Q: The target is the Ner winged helix-turn-helix DNA-binding domain-containing protein: MDRANCPGWTVTEIKAALESEGWSCRQLSFSRGYASNAVQTALHRPYPLVEKIIAEVIGVSAFEIWPERYGKDGKPNRKAGRRSNKRSV

The starting antibody Fv, numbered sequentially along each chain, is: VH: QVQLQQSGGGLVQPGGSMKIFCAASGFEFDLSDFDWVRQSPEKGLEWVAEINPEVLNYETYYAESVKGRFTITRDDSKSRMSLQMNSLRAEDTGIYYCSGEDFARRYWGQGTTVTVSS VL: DIQLTQTPLSLPVSLGDQASISCRSSQSLVLGDGENLLHWYLQKPGQSPKLLIYKASNLASGVPDRFSGSGSGTDFTLKISSVEAEDLGVYFCSQEIKRLTFGGGTKLEIK

Structure prediction before any mutation:
Amino acid sequence: MDRANCPGWTVTEIKAALESEGWSCRQLSFSRGYASNAVQTALHRPYPLVEKIIAEVIGVSAFEIWPERYGKDGKPNRKAGRRSNKRSV
Amino acid sequence: QVQLQQSGGGLVQPGGSMKIFCAASGFEFDLSDFDWVRQSPEKGLEWVAEINPEVLNYETYYAESVKGRFTITRDDSKSRMSLQMNSLRAEDTGIYYCSGEDFARRYWGQGTTVTVSS
Amino acid sequence: DIQLTQTPLSLPVSLGDQASISCRSSQSLVLGDGENLLHWYLQKPGQSPKLLIYKASNLASGVPDRFSGSGSGTDFTLKISSVEAEDLGVYFCSQEIKRLTFGGGTKLEIK
């Protein structure tokens, strides 16, 4: 199966999928211990840990959502700008 | 260490204008949202405005009480945000705090007093 | 917007007393994972607000265990088991599930 040129999901599609699962971007960010804009930031910039959270909620792989952000081995091909922080303290 | 250092403020007549500033250090500034929150005896703590980072198109949000009169901006190269306050009213008097999130924790500046009085 | 109503507005105490402060929200603050996105701040005179309790019941770093938070949905409580002089000031609840809003504050002061 060749998916090398699949375009992935648009921001609009991702938000709609999250909303259908009962999540706003802000609420999902807080639920997982991130800053309020973390999920929304991941829609526009590589953020592998948050991408995994979004993919888990939607029920598809992060590679399917953002094929350009992952290598052929399915691993992220760039580190995120923010480190993981699952609690405020 | 995350810090927010404020400057500006002071006395201004009703109808006047003032700009206040907030310098950030220790943030991933180019990825952070920033807010202004004001405090008065009459209303306590009141959210005023928010600005998103560049990745979110610098979107801005305002409390209804200040919309059209206040403008929040940021200068990422200086790690600084500011609030331009026009058409000031007596009810705008208060202590203005800048606030930002870093790793799901909200930090606060030291506050700057704005007094709108004849 | 979500309104937060605190009671009492003023709470006079003697040192060593137990103190209890209530915060009621106009809307549920429950997240999809069952946690409550309600925070408590203490503002000491001349200072900015400082986080005491996050997500209703979790103590922020460096906060003594005489502080505790409880509640869920729309009703929340902050308790101080034995008030010390450094605890005096104004306590605020806040929420961020939507646009940031605050309770009206509760002044903890010596009788």

A: All structures and binding outcomes here are computed predictions rather than measurements.

Q: What does heavy Pro53Ser with light Leu37Lys/Ala60Gly do?

A: It scores far below the starting design, which remains the template. Light Leu37 lies against target Phe30, where a charged lysine may fit poorly, while the other two positions only graze the target. No reliable binding pose emerges, so the cause is uncertain.

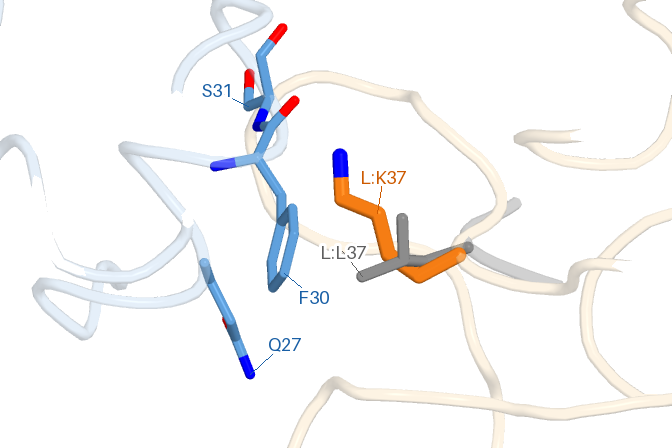
Light Leu37Lys is overlaid on the earlier pose near target Gln27, Phe30 and Ser31, with the old side chain gray, the new one orange and the target's residues blue. Only one of the repeated predictions is pictured each time, with dashes for its possible hydrogen bonds; the discussion ignores those that don't recur across predictions.

Q: What about heavy Leu31Asp alone?

A: Predicted affinity is essentially unchanged, and the template stays. Aspartate gains a salt bridge to target Arg45, but the backbone hydrogen bond to target Arg82 disappears, so the two effects may cancel.

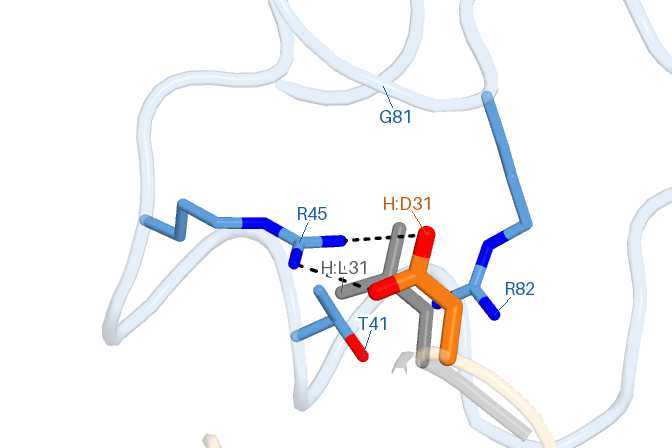
Heavy Leu31Asp is shown with target Thr41, Arg45 and Arg82.

Q: How does heavy Asp33Glu with light Leu31Tyr/Lys55Asp fare?

A: It is expected to hurt greatly. In the template, heavy Asp33 hydrogen-bonds to target Asn37, light Leu31 rests on target Gln27 and Ser31, and light Lys55 bonds to the backbone of target Phe30. Two larger side chains and a charge reversal could disrupt all this, but the design cannot be placed with confidence.

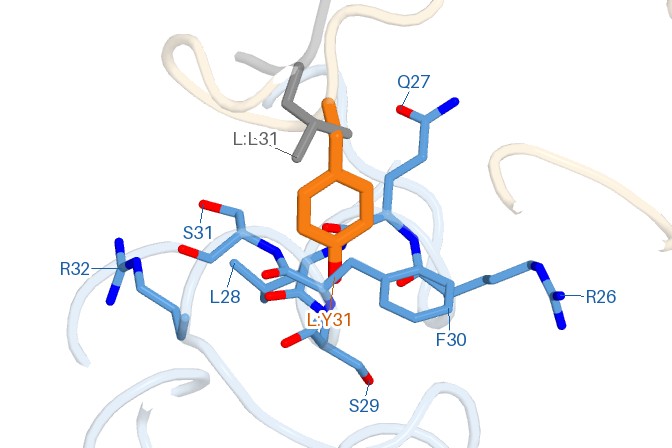
Light Leu31Tyr is overlaid on the earlier pose beside target Arg26 through Arg32.

Q: And heavy Asp102Tyr with light Gly32Pro?

A: Predicted affinity increases, and this becomes the template. Light Gly32 hardly reaches target Trp23, whereas proline sits against both target Gly22 and Trp23. Its ring offers nonpolar surface and may stiffen the loop. Heavy position 102 has no stable contact either way, though an indirect contribution is possible.

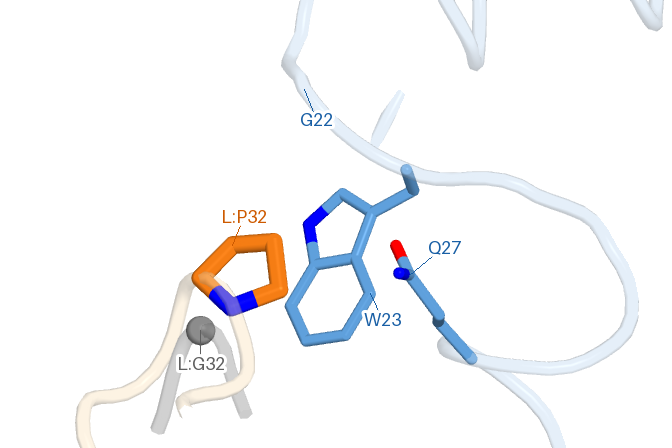
Light Gly32Pro is shown with target Gly22, Trp23 and Gln27.

Q: What does heavy Leu31Asp do on this template?

A: It scores above the template and is kept. The salt bridge to target Arg45 forms again, and now the backbone hydrogen bonds to target Asn37 and Arg82 both survive, although heavy Leu56 loses touch with Asn37. Adding a charge pair without giving up a bond may explain the different outcome.

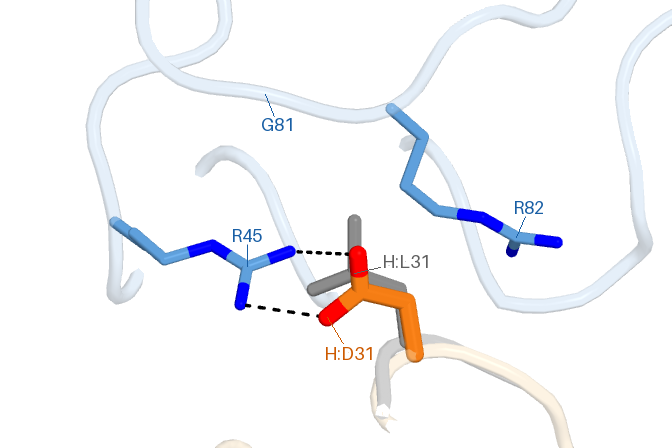
Heavy Leu31Asp appears beside target Arg45, Gly81 and Arg82.

Q: What follows from heavy Glu28Asp with light Asp33Asn/Ile97Tyr?

A: The design is superior by the score, and all three carry forward. Light Tyr97 keeps the contact with target Gln27 and adds a backbone hydrogen bond to it, while light Leu37 now reaches Gln27 too. These gains may outweigh two losses: heavy Asp28 touches target Arg82 without the former salt bridge, and light Asn33 lacks the hydrogen bond to target Ser31.

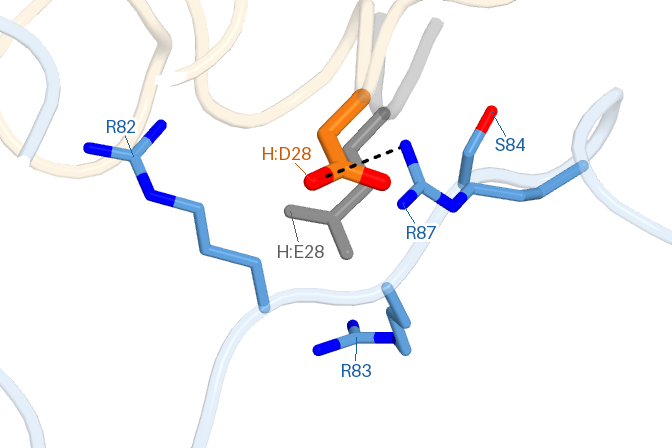
Heavy Glu28Asp is shown with target Arg82, Arg83 and Ser84.

Q: How about heavy Asp30Asn/Ala104Thr?

A: Predicted affinity decreases, so neither is kept. Heavy position 30 has no lasting contact in either form. Heavy Thr104 extends from target Gly33 to Tyr34, but backbone hydrogen bonds vanish between heavy Phe103 and target Ala35 and between light Lys98 and target Arg26. The branched side chain may displace its loop.

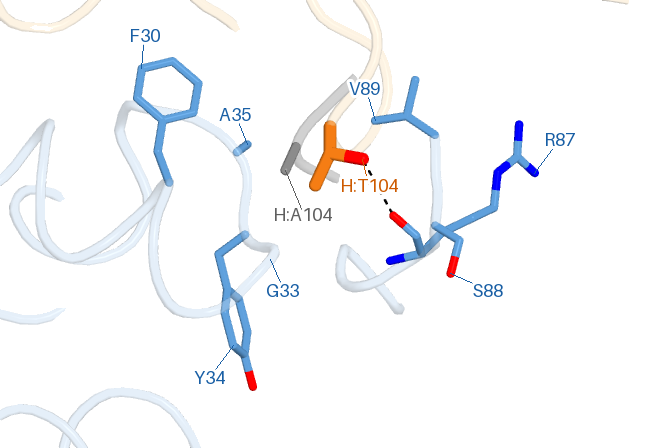
Heavy Ala104Thr is shown near target Gly33, Tyr34 and Ala35.

Q: And heavy Phe29Lys/Asp31Ser with light Tyr97Ser?

A: This scores below the template. Heavy Ser31 loses aspartate's salt bridge to target Arg45 and its hydrogen bonds; heavy Asp30 picks up Arg45, apparently without making up the difference. Light Ser97 hydrogen-bonds to target Gln27 but lacks tyrosine's packing. Heavy position 29 makes no steady contact, so any effect there is probably indirect.

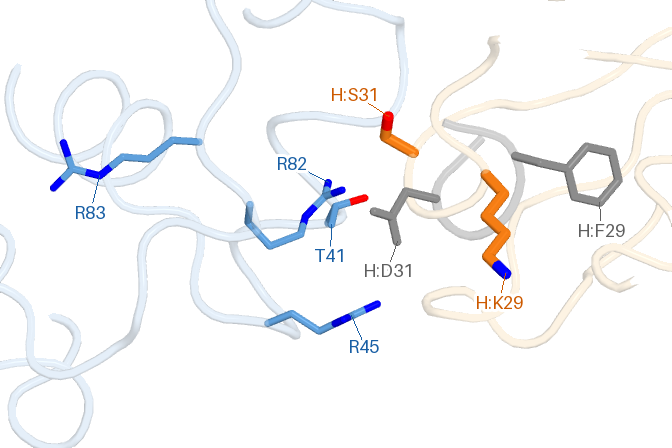
Heavy Phe29Lys/Asp31Ser is shown with target Thr41, Arg45, Arg82 and Arg83.

Q: What happens with heavy Pro53Asn/Phe103Gly and light Leu100Ser?

A: The combination is expected to help and becomes the template. Heavy Gly103 retains the backbone-to-backbone bond with target Ala35, which needs no ring, and the other two positions stay peripheral. Elsewhere, light Asn33, Glu35 and Lys55 all gain hydrogen bonds to target Ser31. The loops may settle more favorably, but no single substitution can take the credit.

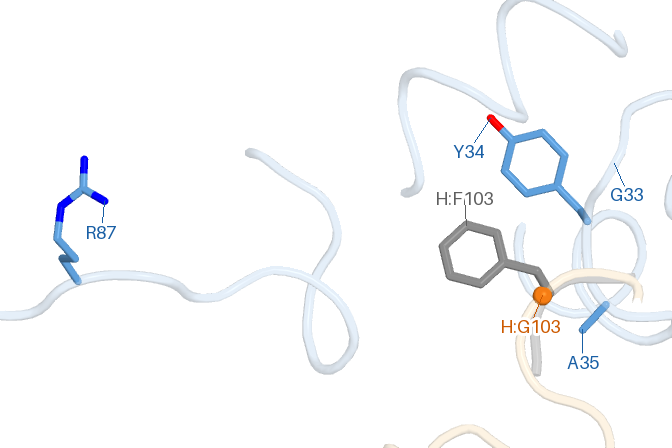
Heavy Phe103Gly appears beside target Gly33, Tyr34 and Ala35.

Q: What about light Glu35Asp/Tyr97Asp/Arg99Ile?

A: It is far inferior by the score. Light Asp35 still bonds to target Ser31, and light Asp97 to target Gln27, though no longer through its backbone. Light Lys98 loses its backbone bond to target Arg26, and light Ile99 lacks arginine's faint contact there. A disturbed light CDR3 backbone is a plausible cause.

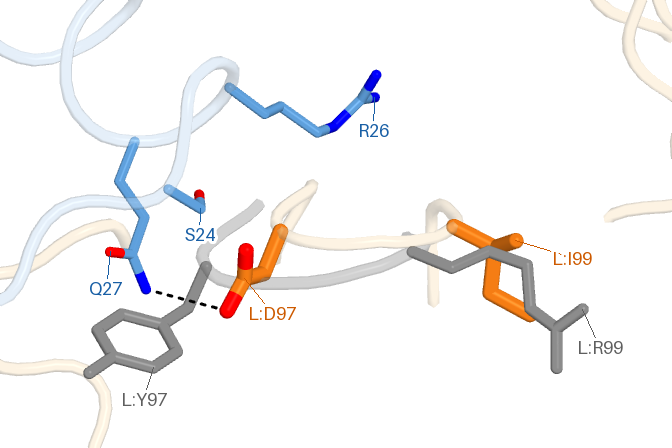
Light Tyr97Asp/Arg99Ile is shown with target Ser24, Arg26 and Gln27.

Q: How does heavy Asn53Thr with light Glu96Asn/Tyr97Asp compare?

A: Predicted affinity decreases sharply. Neutral light Asn96 keeps the backbone bond to target Arg26 but loses the salt bridge, and light Asp97 again gives up the backbone bond to target Gln27. Heavy position 53 remains marginal, so the light substitutions seem likelier causes.

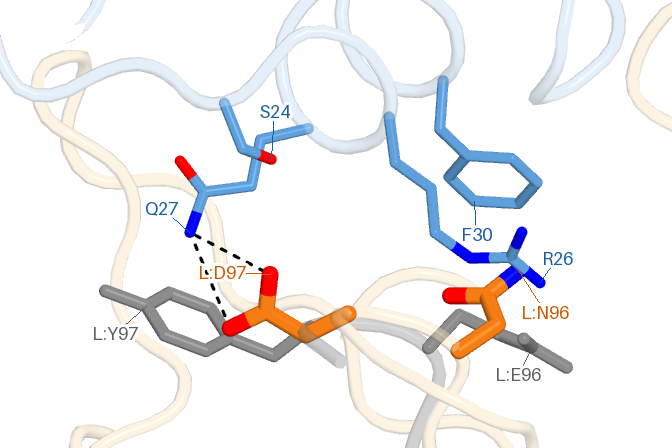
Light Glu96Asn/Tyr97Asp is shown with target Arg26, Gln27 and Phe30.

Q: And heavy Asp31Tyr/Asn53Ser with light Tyr97Phe?

A: It scores about level with the template, which stays. Light Phe97 preserves tyrosine's contacts with target Gln27, suggesting the hydroxyl is dispensable, and heavy Ser53 only brushes target Asn37. Heavy Tyr31 trades salt bridges with target Arg45 and Arg83 for packing against target Thr41, while light Asn33 and Glu35 lose their bonds to target Ser31. The contacts do not readily explain why this costs so little.

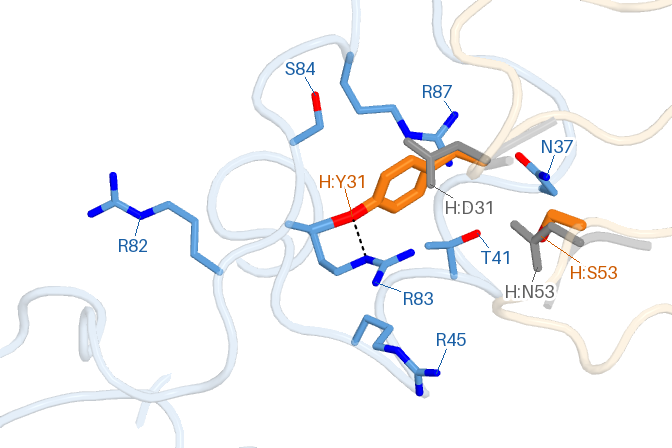
Heavy Asp31Tyr/Asn53Ser is shown near target Asn37, Thr41, Arg45 and Arg83.

Q: What if heavy Asp31Tyr comes with light Asn33Leu/Glu96Tyr?

A: That is expected to hurt. Heavy Tyr31 again forfeits its salt bridges, light Leu33 cannot hydrogen-bond to target Ser31, and light Tyr96 loses the charge pair with target Arg26. Since heavy Tyr31 is tolerated in the previous design, suspicion falls on the light substitutions.

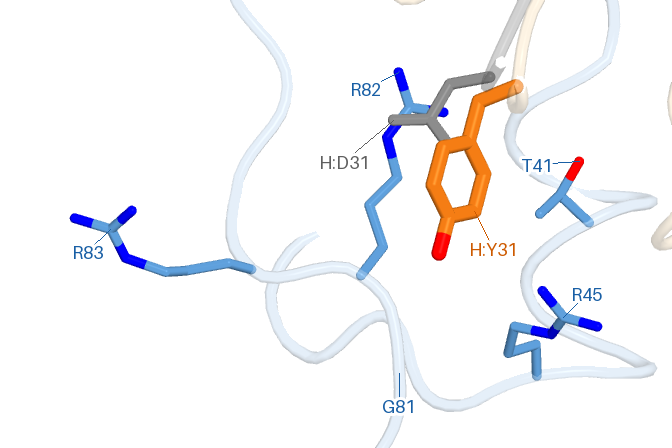
Heavy Asp31Tyr appears with target Thr41, Arg45, Arg82 and Arg83.

Q: What does heavy Asn52Asp/Ala104Asn do?

A: The design is inferior by the score. Heavy position 52 has no stable contact before or after, heavy Asn104 meets target Gly33 as alanine does, and heavy Glu101 even gains contact with target Ala35. The contacts leave this decline unexplained.

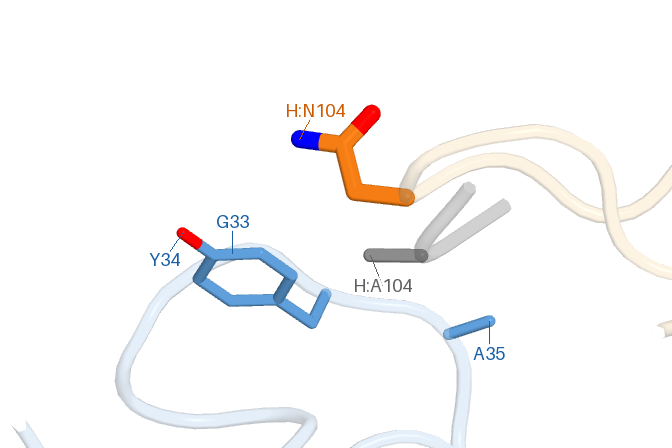
Heavy Ala104Asn is shown with target Gly33, Tyr34 and Ala35.

Q: How about heavy Asp28Glu/Leu56Phe with light Pro32Val?

A: It scores far below the template. Heavy Phe56 spreads beyond target Gln40 to Asn37, Thr41 and His44, heavy Glu28 pairs with target Arg83, and light Val32 keeps proline's contacts. However, heavy Asp31 swaps its salt bridge from target Arg45 to Arg82, and light Asn33 and Glu35 release target Ser31. Extra bulk or a looser loop may upset these polar contacts.

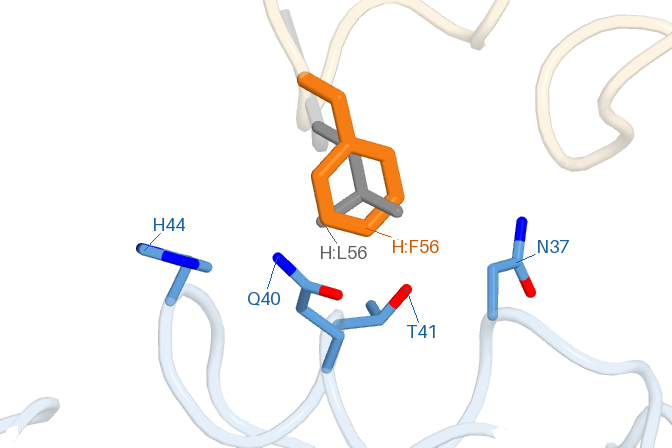
Heavy Leu56Phe is shown with target Asn37, Gln40, Thr41 and His44.

Q: And heavy Phe34Met/Glu101Val/Ala104Asn?

A: Predicted affinity decreases. Valine cannot reproduce heavy Glu101's hydrogen bonds to the side chain and backbone of target Ser36, which may be an anchor. The pose shifts, heavy Gly103 loses its bond to target Ala35, and heavy Asn104 only skims target Gly33. Heavy position 34 has no steady contact either way.

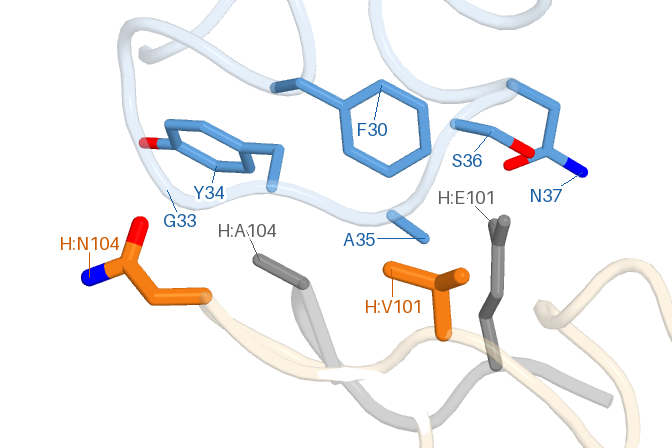
Heavy Glu101Val/Ala104Asn appears near target Phe30, Gly33, Ala35 and Ser36.

Q: What does light Leu37Trp do alone?

A: It is expected to hurt severely. Leucine fits against target Gln27 and Phe30, whereas tryptophan yields no dependable pose. Its large ring system probably does not fit that space.

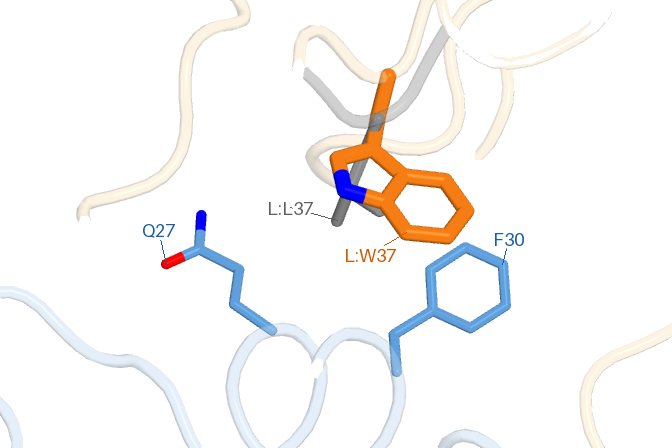
Light Leu37Trp is overlaid on the earlier pose beside target Gln27 and Phe30.

Q: Which design is best overall?

A: The one carrying heavy Glu28Asp/Leu31Asp/Pro53Asn/Asp102Tyr/Phe103Gly and light Gly32Pro/Asp33Asn/Ile97Tyr/Leu100Ser scores far above the start and has a confidently predicted interface. Its sequence is: VH: QVQLQQSGGGLVQPGGSMKIFCAASGFDFDDSDFDWVRQSPEKGLEWVAEINNEVLNYETYYAESVKGRFTITRDDSKSRMSLQMNSLRAEDTGIYYCSGEYGARRYWGQGTTVTVSS VL: DIQLTQTPLSLPVSLGDQASISCRSSQSLVLPNGENLLHWYLQKPGQSPKLLIYKASNLASGVPDRFSGSGSGTDFTLKISSVEAEDLGVYFCSQEYKRSTFGGGTKLEIK

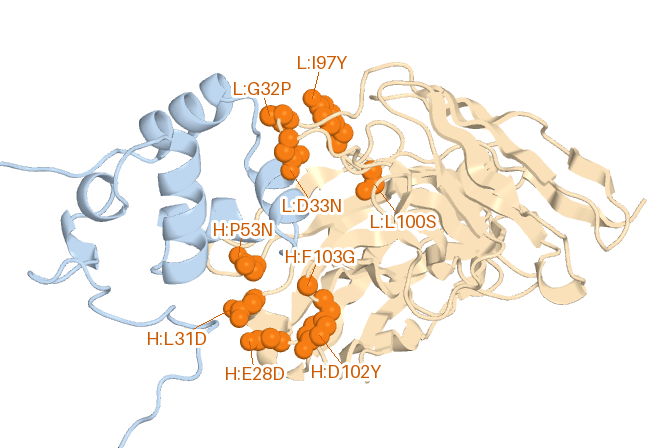
The final complex shows the target in pale blue and the binder in pale orange, with side chains that differ from the start as orange spheres.

Q: What does this target want from a binder?

A: The predictions favor acidic side chains facing its arginines: light Glu96 at target Arg26, and heavy Asp31 at target Arg45 and Arg83. The benefit of heavy Asp31 depends on context, and tyrosine is tolerated there in one combination.

They also favor a hydrogen-bond network linking heavy Asp33 to target Asn37, heavy Glu101 to target Ser36, and light Asn33, Glu35 and Lys55 to target Ser31. Backbone bonds add to it, from heavy Gly103 to target Ala35 and from light positions 96 to 98 to target Arg26 and Gln27.

For packing, they favor light Leu37 against target Phe30, light Pro32 against target Trp23, an aromatic ring at light 97 beside target Gln27, and modest nonpolar residues at heavy 55, 56 and 104.

The clearest thing to avoid is tryptophan at light 37. Lysine there, aspartate or serine at light 97, loss of the acid at light 96 or heavy 101, and larger residues at heavy 56 or 104 also accompany lower predicted affinity, though only alongside other substitutions.